Biochemist: The target is the KR domain protein from Leptospira interrogans.

Target sequence: MKDKVAIVTGGSTGIGKAVVKEFVSKGVKVVFCGRRLEEGKKLESEIRAEGGDVYFVVCDVTSGEQVKKVVDAALEKFGRLDFGINNAGIMGLNHLLHEYPEDVWDKVVNVNLKGTWLSMKYQIPEMIKMGGGVVVNVSSISGINGVVGINPYAAAKHGVVGLTKSAALEYAKKIFESMQFVRER

Starting minibinder: MKTIEELEKELKEEAKKNSDYEAQVLIVNEKSEKPVYTLKFNSDDKKMLDLLIQFIFAAYKESQKN

The two are predicted to dock like this:
């Protein structure tokens, strides 16, 4: 996979960081993003010092404009997009359903579900231009099971499963050629 | 050079022990017979992470087929 290009959201810590390092070890060029500039720049410098091709972008995945900038950076820095690893997420707080704060509930759904949708929205068209690609939406066991105390997280992760299945029907088959005709450019 | 099916089987065997994450892998290709895979993995298991990356590469090769 040398010279292929990946985006990793939430790539500065945890599993996202591990994925960035593993892609780089296989010769993949990586644009990774996160909300905290200092953490992202530190990792960028560490990987570059070892000869890896990486580029960090500050990104709040709930902003379509900022998500688009991550995709634009992959094209500007590395000339293509082959993999989209959508790992950005937050768990929120632990509360019973009727006690869950509405503002935290909204934030969890926006980051985990809307953020995944926005990432796919800007990644998939570029992959189509390249003749194909792979999107990986990182979920959790909460995406297929109920979990006590984290209901917005479980709801968002179930939504990611549904979103991925819907996208599969749209892009894996030419069933929607009539829809493409209506949007003719 | 393992097939996407062989890698899926290996990941499922490794995930029986312990898993905390799930990945939805979408193959962006109009001709894919199986465009979505659901994989379980453990983020602290280096073998499972390596298998996941190999799976993603096999899925990419599938996305390039005519």
């Amino acid at each position: 996979m040398k010279d292929k290009v990946a985006i990793v959201t939430g790539g500065s810590t945890g599993i996202g960081k591990a994925v960035v390092k593993e892609f780089v070890s296989k010769g993949v060029k990586v644009v990774f993003c996160g909300r905290r500039l200092e953490e992202g720049k530190k990792l960028e410098s560490e990987i570059r010092a070892e000869g890896g091709d990486v580029y960090f972008v500050v990104c709040d995945v709930t902003s379509g404009e900022q998500v688009k900038k991550v995709v634009d950076a992959a094209l500007e820095k590395f000339g293509r997009l082959d993999f989209g690893i959508n790992n950005a997420g937050i768990m929120g707080l632990n509360h019973l359903l009727h006690e869950y704060p509405e503002d935290v509930w909204d934030k969890v759904v926006n980051v985990n579900l809307k953020g995944t949708w926005l990432s796919m929205k800007y990644q998939i068209p570029e992959m189509i231009k390249m003749g194909g690609g792979v999107v990986v939406n990182v979920s959790s066991i909460s995406g297929i099971n109920g979990v006590v105390g984290i209901n917005p997280y479980a709801a968002a992760k179930h939504g990611v499963v549904g979103l991925t299945k819907s996208a599969a029907l749209e892009y894996a088959k030419k069933i929607f050629e009539s829809m493409q005709f209506v949007r003719e450019r | 050079m393992k097939t996407i099916e062989e890698l899926e089987k290996e990941l499922k065997e490794e995930a029986k022990k312990n898993s905390d994450y799930e990945a939805q892998v979408l193959i962006v290709n109009e001709k894919s017979e199986k465009p979505v895979y659901t994989l379980k993995f453990n983020s602290d298991d280096k073998k499972m992470l390596d298998l996941l990356i190999q799976f993603i590469f096999a899925a990419y090769k599938e996305s390039q087929k005519n």

Structural biologist: All the structures and changes in binding discussed here are computed predictions, not measurements.

Biochemist: The first trial makes the binder mutations E22K and L26Y. What happens?

Structural biologist: Both sit in the binder's first strand. Glu22 pairs backbones with target Ser139, while Leu26 pairs with target Val135 and contacts Ala168. The variant ranks worse than the start. Both pairings survive, Lys22 reaches target Ser140 and Ile144, and Tyr26 hydrogen-bonds to the backbone of target Ala167. These added contacts don't explain the decline.

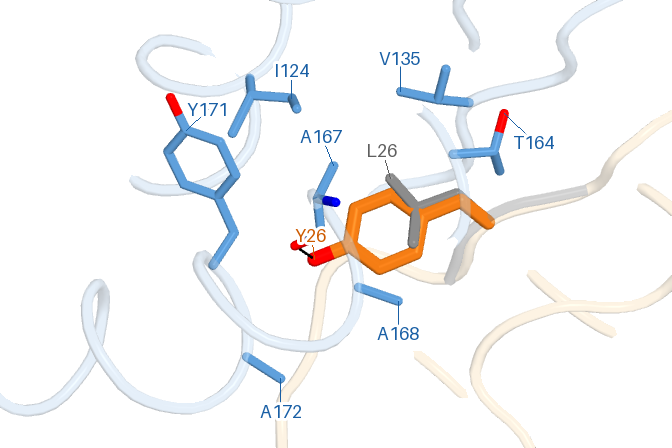
L26Y, with the old side chain gray, the new one orange, and target residues including Val135, Ala167 and Ala168 blue. Dashes in these pictures mark polar contacts in a single prediction; the description keeps to bonds found in a majority of the models.

Biochemist: Back on the starting design, what about E22H with I53L?

Structural biologist: Binder Glu22 pairs with target Ser139, and Ile53, in the binder's second helix, rests against the target's own Glu22. This ranks worse. His22 adds contacts with target Ser140, Ile141 and Ile144. Leu53 reaches target Phe23, but binder Ile56 loses it, so the helix may merely trade one contact for another.

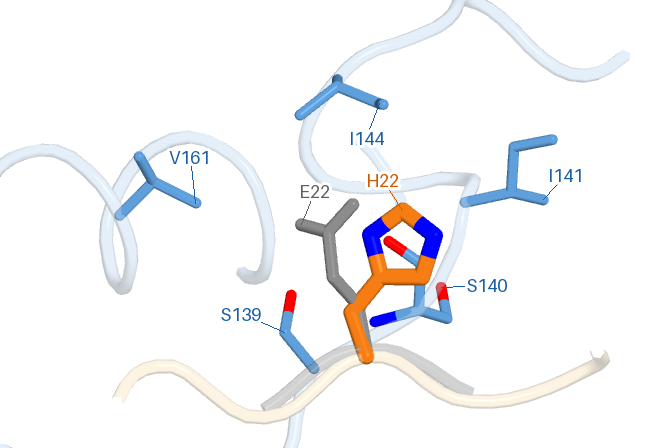
E22H beside target Ser139, Ser140, Ile141 and Ile144.

Biochemist: And D20A with L26M?

Structural biologist: In the first strand, Asp20 grazes target Ser140 and Ile141, and Leu26 lies against target Val135 and Ala168. The pair is predicted to be damaging. Ala20 stays peripheral, while the Met26 side chain leaves Val135 and gains target Ala167 and Tyr171. Neither change offers a clear cause.

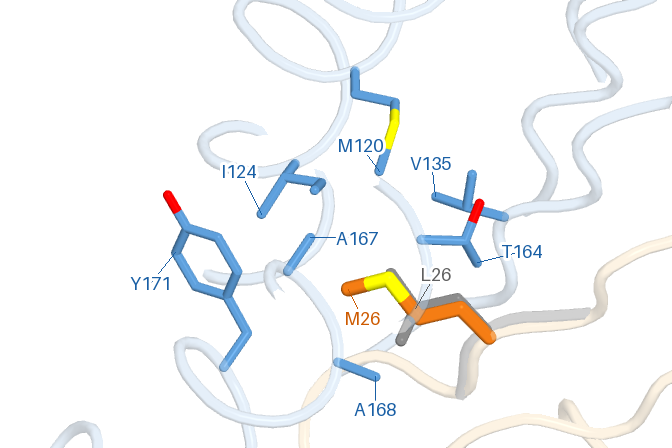
L26M among target Val135, Ala167, Ala168 and Tyr171.

Biochemist: How do D20G and K61A fare?

Structural biologist: Asp20 only skirts target Ser140 and Ile141, while Lys61 in the second helix leans on target Met1. The design ranks worse. Gly20 remains marginal and Ala61 has no lasting contact. Glycine's flexibility may loosen the strand, or alanine may leave Met1 too exposed.

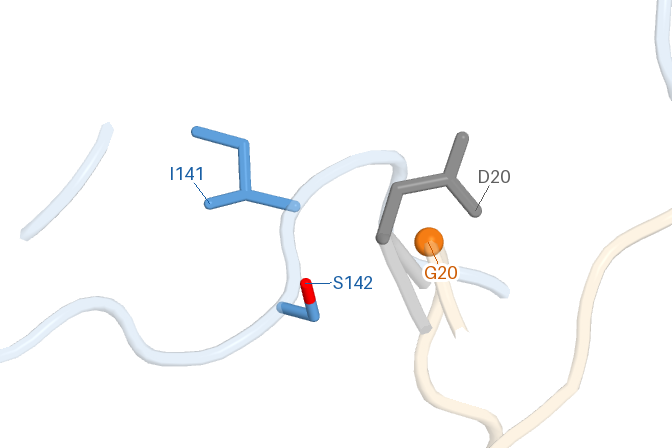
D20G near target Ile141 and Ser142.

Biochemist: What do F41R and A59V do?

Structural biologist: Phe41, in the binder's second strand, covers target Ile15, and Ala59, in the second helix, meets target Val134. The result ranks far worse. Both contacts fade, the binder shifts, and its Ser63 loses target Gly132 and Gly133. A charge probably suits the nonpolar Ile15 poorly, and branched valine may crowd the helix.

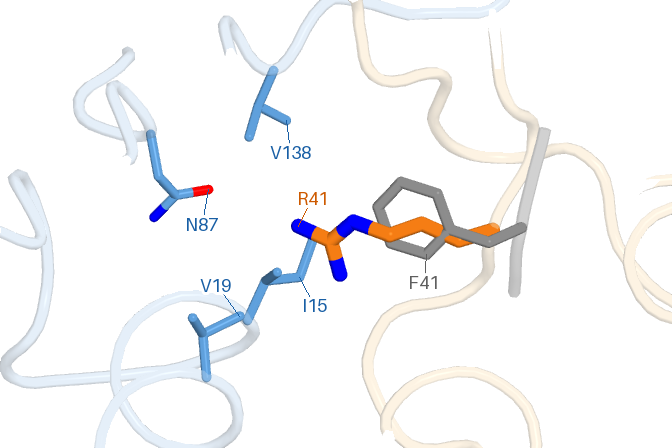
F41R with target Ile15, Val19, Asn87 and Val138.

Biochemist: What if D20G comes with A23W?

Structural biologist: Both first-strand residues make only light contact, Asp20 with target Ser140 and Ile141, Ala23 with target Val136 and Asn137. This is predicted to be severely damaging. Trp23 reaches target Ile15, Ile85, Val136 and Val138, which looks attractive. Perhaps the ring is too bulky for that space, though glycine could also contribute.

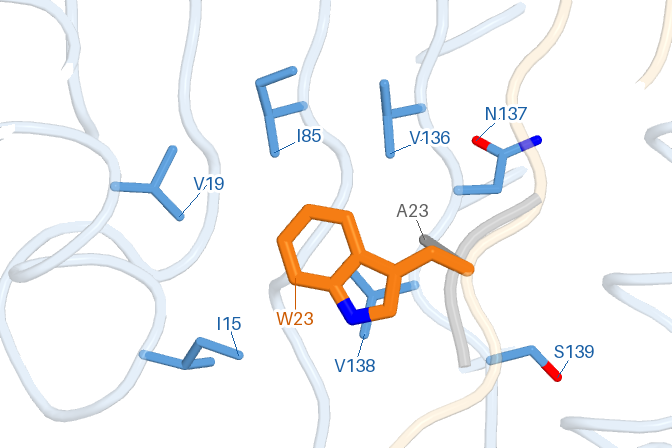
A23W among target Ile15, Ile85, Val136 and Val138.

Biochemist: What about E30P and K61V?

Structural biologist: Glu30, in a binder loop, brushes target Tyr171, Ala172 and Lys173, and Lys61 contacts target Met1. The pair ranks better and becomes the best design so far. Pro30 settles against Lys173, while Val61 keeps only faint contact with Met1. Proline may steady the loop, but its effect can't be separated from valine's.

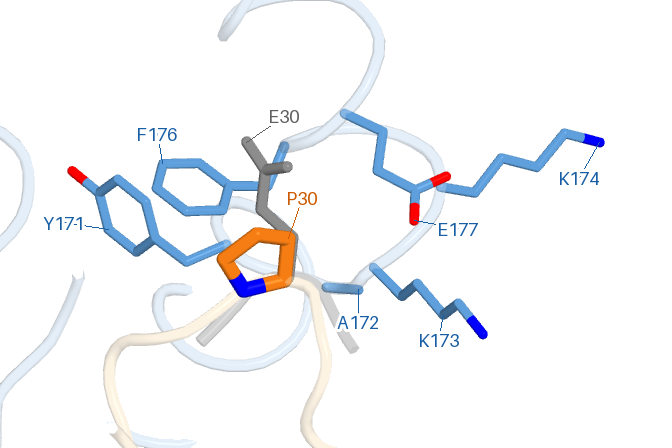
E30P beside target Tyr171, Ala172 and Lys173.

Biochemist: With those carried forward, how do V25R and Y60F do?

Structural biologist: Val25 in the first strand touches target Val136. Tyr60 in the second helix nestles among target Met1, Lys4, Phe83 and Val134, hydrogen-bonding to Arg80 and Asp82. The variant ranks far worse. Phe60 loses both bonds and the Val134 contact, while Arg25 stays against Val136. The missing hydroxyl and a charge on a nonpolar surface are both plausible causes.

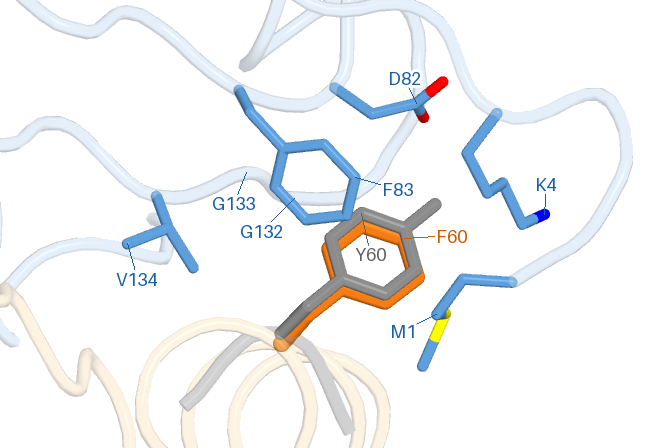
Y60F amid target Met1, Lys4, Asp82, Phe83 and Val134.

Biochemist: And E22V with L26Q?

Structural biologist: Binder Glu22 pairs with target Ser139, and Leu26 contacts target Val135, Ala167 and Ala168. The mutations are predicted to be tolerated, ranking about the same, and aren't kept. Both backbone pairings hold. Val22 adds target Ser140 and Ile144, while Gln26 gives up side-chain contact with Val135. The effects may cancel, or both may be small.

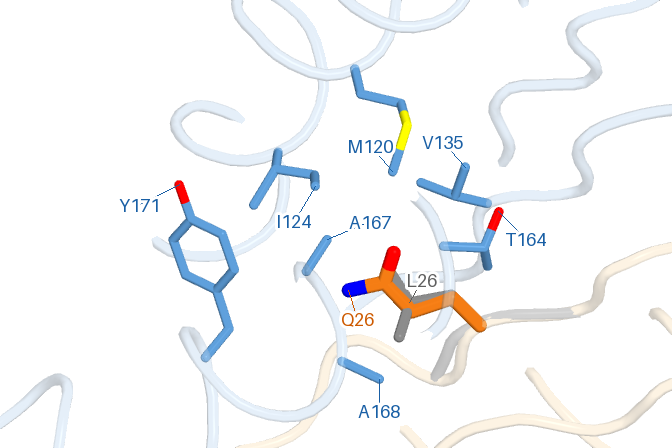
L26Q near target Val135, Ala167 and Ala168.

Biochemist: What comes of S19V and V36Y?

Structural biologist: Ser19, in a binder loop, skims target Ile141, and Val36 in the second strand meets target Thr164 and Ala168. This is predicted to be advantageous, so both join the best design so far. The new valine still only skims Ile141, but Tyr36 adds target Lys165. Its ring probably covers that helix more fully, although neither mutation is tested alone.

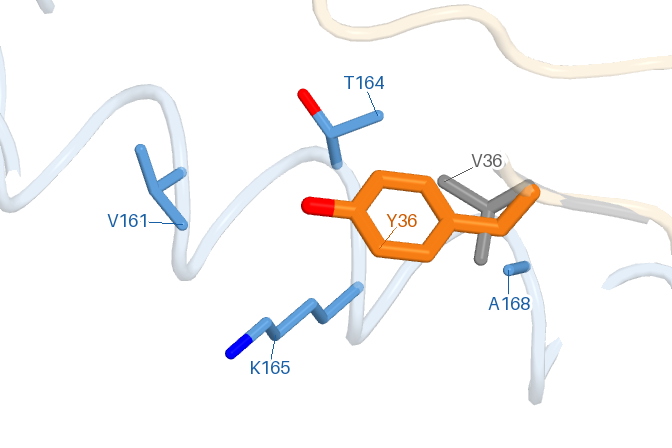
V36Y alongside target Val161, Thr164, Lys165 and Ala168.

Biochemist: From there, what about Q24M and V28T?

Structural biologist: In the binder's first strand, Gln24 touches target Asn137, Val161 and Thr164, while binder Val28 touches target Ile124, Met127 and Gly133. The design ranks worse. Backbone pairing persists, but Met24 loses side-chain contact with Asn137, and Thr28 gives up Ile124 and Met127 while adding a hydrogen bond to Gly133. Polar threonine may be a poor match for that hydrophobic patch.

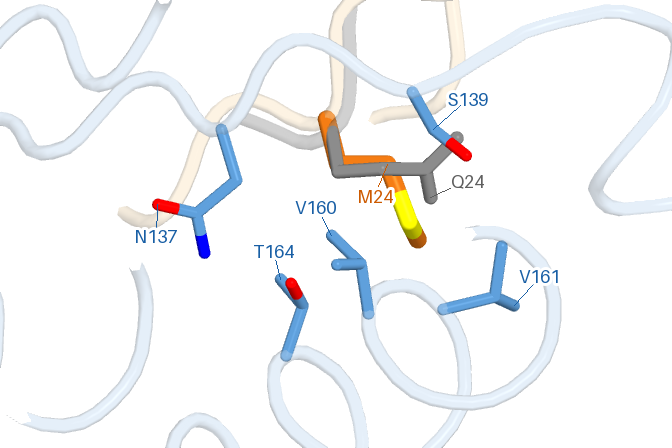
Q24M with target Asn137, Val161 and Thr164.

Biochemist: How about N29F with D50R?

Structural biologist: Binder loop residue Asn29 grazes target Tyr171, and Asp50 in the second helix lies near the like-charged target Glu22. The pair ranks worse. Phe29 engages target Ile128, Tyr171, Lys173 and Phe176, and Arg50 removes the repulsion. However, binder Val28 loses target Ile124, so the new ring may disturb neighboring packing.

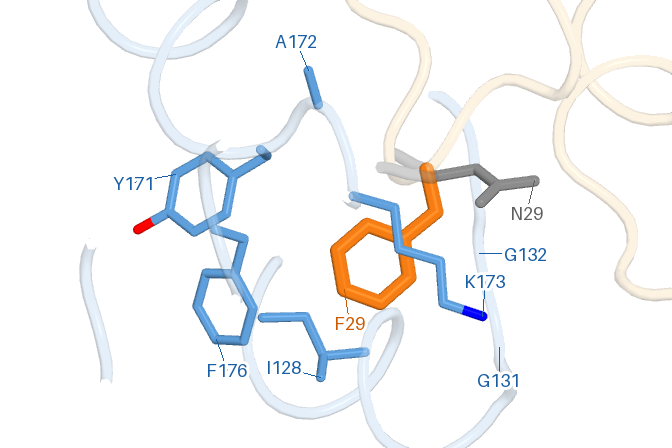
N29F among target Ile128, Tyr171, Lys173 and Phe176.

Biochemist: What happens with V19A and L52F?

Structural biologist: Binder Val19 lightly touches target Ile141, and Leu52 in the second helix has no stable partner. This is predicted to be damaging. Phe52 reaches target Val136, but Ala19 loses contact, binder Asp20 loses a backbone bond to Ile141, and Tyr36 leaves target Ala168. Trimming the valine may loosen the entry to the first strand.

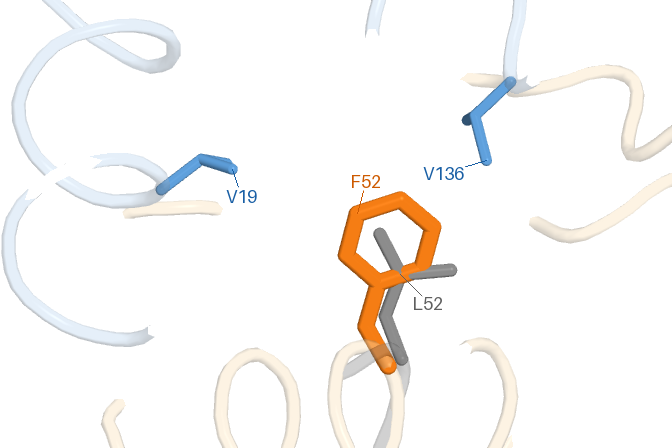
L52F near target Val19 and Val136.

Biochemist: And L49F with L52F?

Structural biologist: In the second helix, Leu49 touches target Ala18, while Leu52 lacks a partner. This ranks better and becomes the best design so far. Phe49 spans target Ile15, Ala18, Val19 and Glu22, Phe52 meets target Val136, and binder Tyr21 gains target Val138 and Ser140. The rings probably fill spare hydrophobic space. Since L52F also appears in the previous trial, the difference lies in adding Phe49, keeping binder Val19, or both.

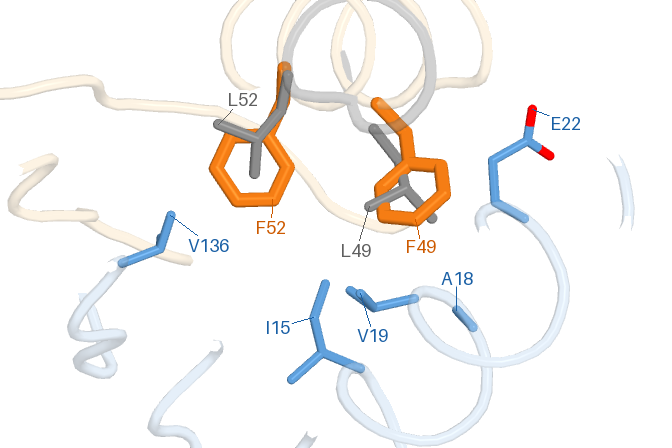
L49F and L52F with target Ile15, Ala18, Val19, Glu22 and Val136.

Biochemist: On that design, what do Y21D and Q24D do?

Structural biologist: In the first strand, Tyr21 contacts target Ile15, Val138 and Ser140, and Gln24 lies against target Val161 and Thr164. The variant ranks worse. Asp21 retains only Ile15, which binder Phe49 loses, while Asp24 keeps glutamine's contacts. Lost ring packing and the cost of partly burying charges are likely reasons.

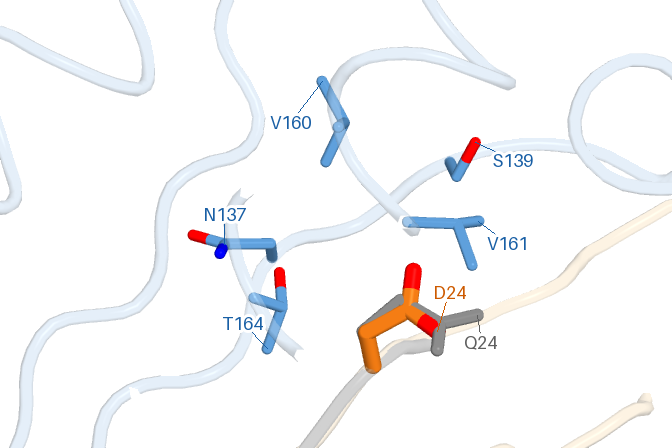
Q24D beside target Asn137, Val161 and Thr164.

Biochemist: What about I27W and F41Y?

Structural biologist: Ile27 in the first strand brushes target Gly133, and Phe41 rests on target Ile15. The pair is predicted to be severely damaging. Trp27 gains nothing, Tyr41 only grazes target Ile15 and Val138, and binder Val19 and Asp20 lose their hold on target Ile141. The hydroxyl may be unwelcome in this nonpolar site, or tryptophan's bulk may distort the strand.

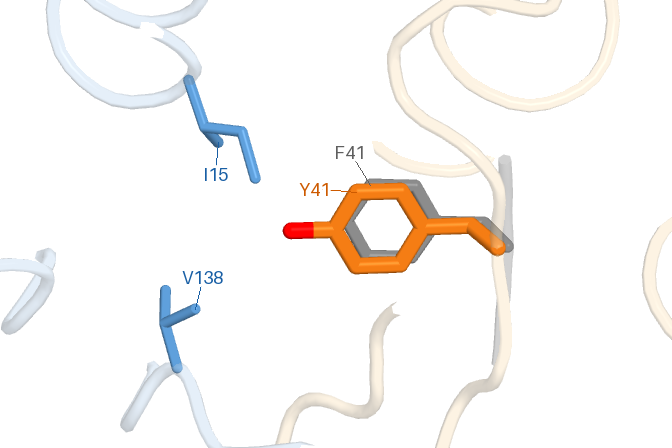
F41Y near target Ile15 and Val138.

Biochemist: And F41Y with Y21E?

Structural biologist: Binder Phe41 and Tyr21 share target Ile15, and Tyr21 also reaches target Val138 and Ser140. This ranks worse. Glu21 keeps only Ile15, Tyr41 again makes faint contact, and binder Phe49 loses Ile15. That suggests a preference for an intact aromatic cluster here, though neither mutation is isolated.

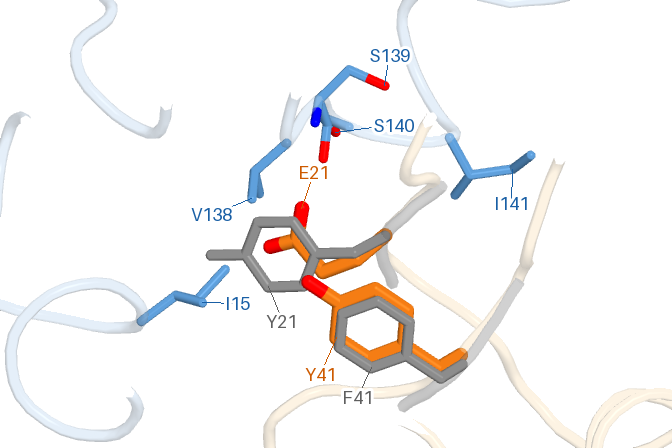
Y21E and F41Y with target Ile15, Val138 and Ser140.

Biochemist: How do D20W and S63L fare?

Structural biologist: Binder Asp20 pairs backbones with target Ile141. Ser63, in the second helix, sits against target Gly132 and hydrogen-bonds to the backbone of Gly133. The design ranks far worse. Trp20 keeps its pairing, but Leu63 loses the hydrogen bond, and binder Val19 and Tyr21 shed contacts. Serine's small hydroxyl probably suits the exposed glycine backbone, and tryptophan may displace its neighbors.

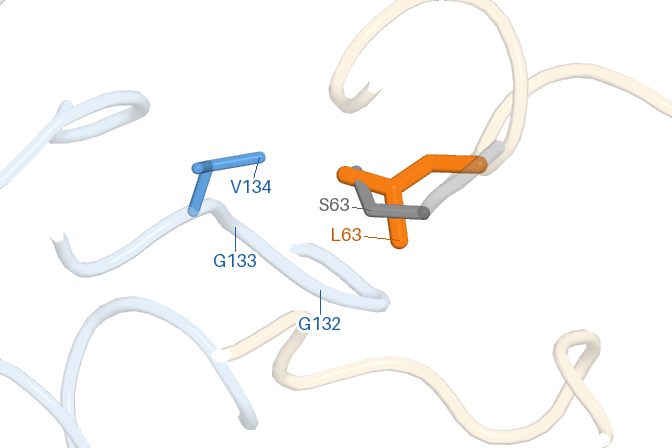
S63L beside target Gly132, Gly133 and Val134.

Biochemist: Which design is best overall?

Structural biologist: The one carrying S19V, E30P, V36Y, L49F, L52F and K61V. It ranks far better than the start, and its interface is predicted with confidence.

Final sequence: MKTIEELEKELKEEAKKNVDYEAQVLIVNPKSEKPYYTLKFNSDDKKMFDLFIQFIFAAYVESQKN

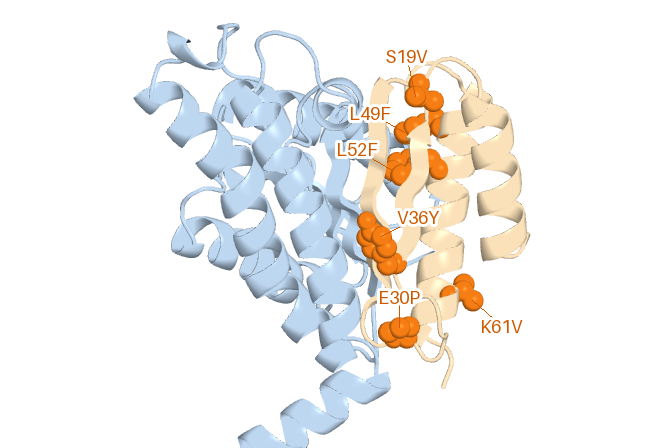
The whole final complex, with the target pale blue, the binder pale orange, and side chains that differ from the start as orange spheres.

Biochemist: So what does this target want from a binder?

Structural biologist: The predictions favor a strand whose positions 20, 22, 24, 26 and 28 pair backbones with the target from Ile141 back to Gly133. Because the mutations come in pairs, individual side-chain preferences are inferences. On the binder, they point to aromatic Tyr21, Phe41 and Phe49 around target Ile15, and nonpolar Val25, Phe52 and Ile56 against target Val136, with binder Ile53 and Phe57 covering target Phe23.

They also favor binder Val28 against target Ile124 and Met127, Tyr36 along the target helix bearing Lys165, and valine and proline at binder loop positions 19 and 30. The hydroxyls of binder Tyr60 and Ser63 appear to anchor the second helix to target Asp82 and Gly133.

The predictions argue against removing those hydroxyls, putting charges at binder positions 21, 25 or 41, adding a hydroxyl at 28 or 41, or placing tryptophan at 20, 23 or 27. Extra contacts alone are a poor guide: added bulk seems to pay when it fills open space and leaves the strand pairing and neighboring packing intact.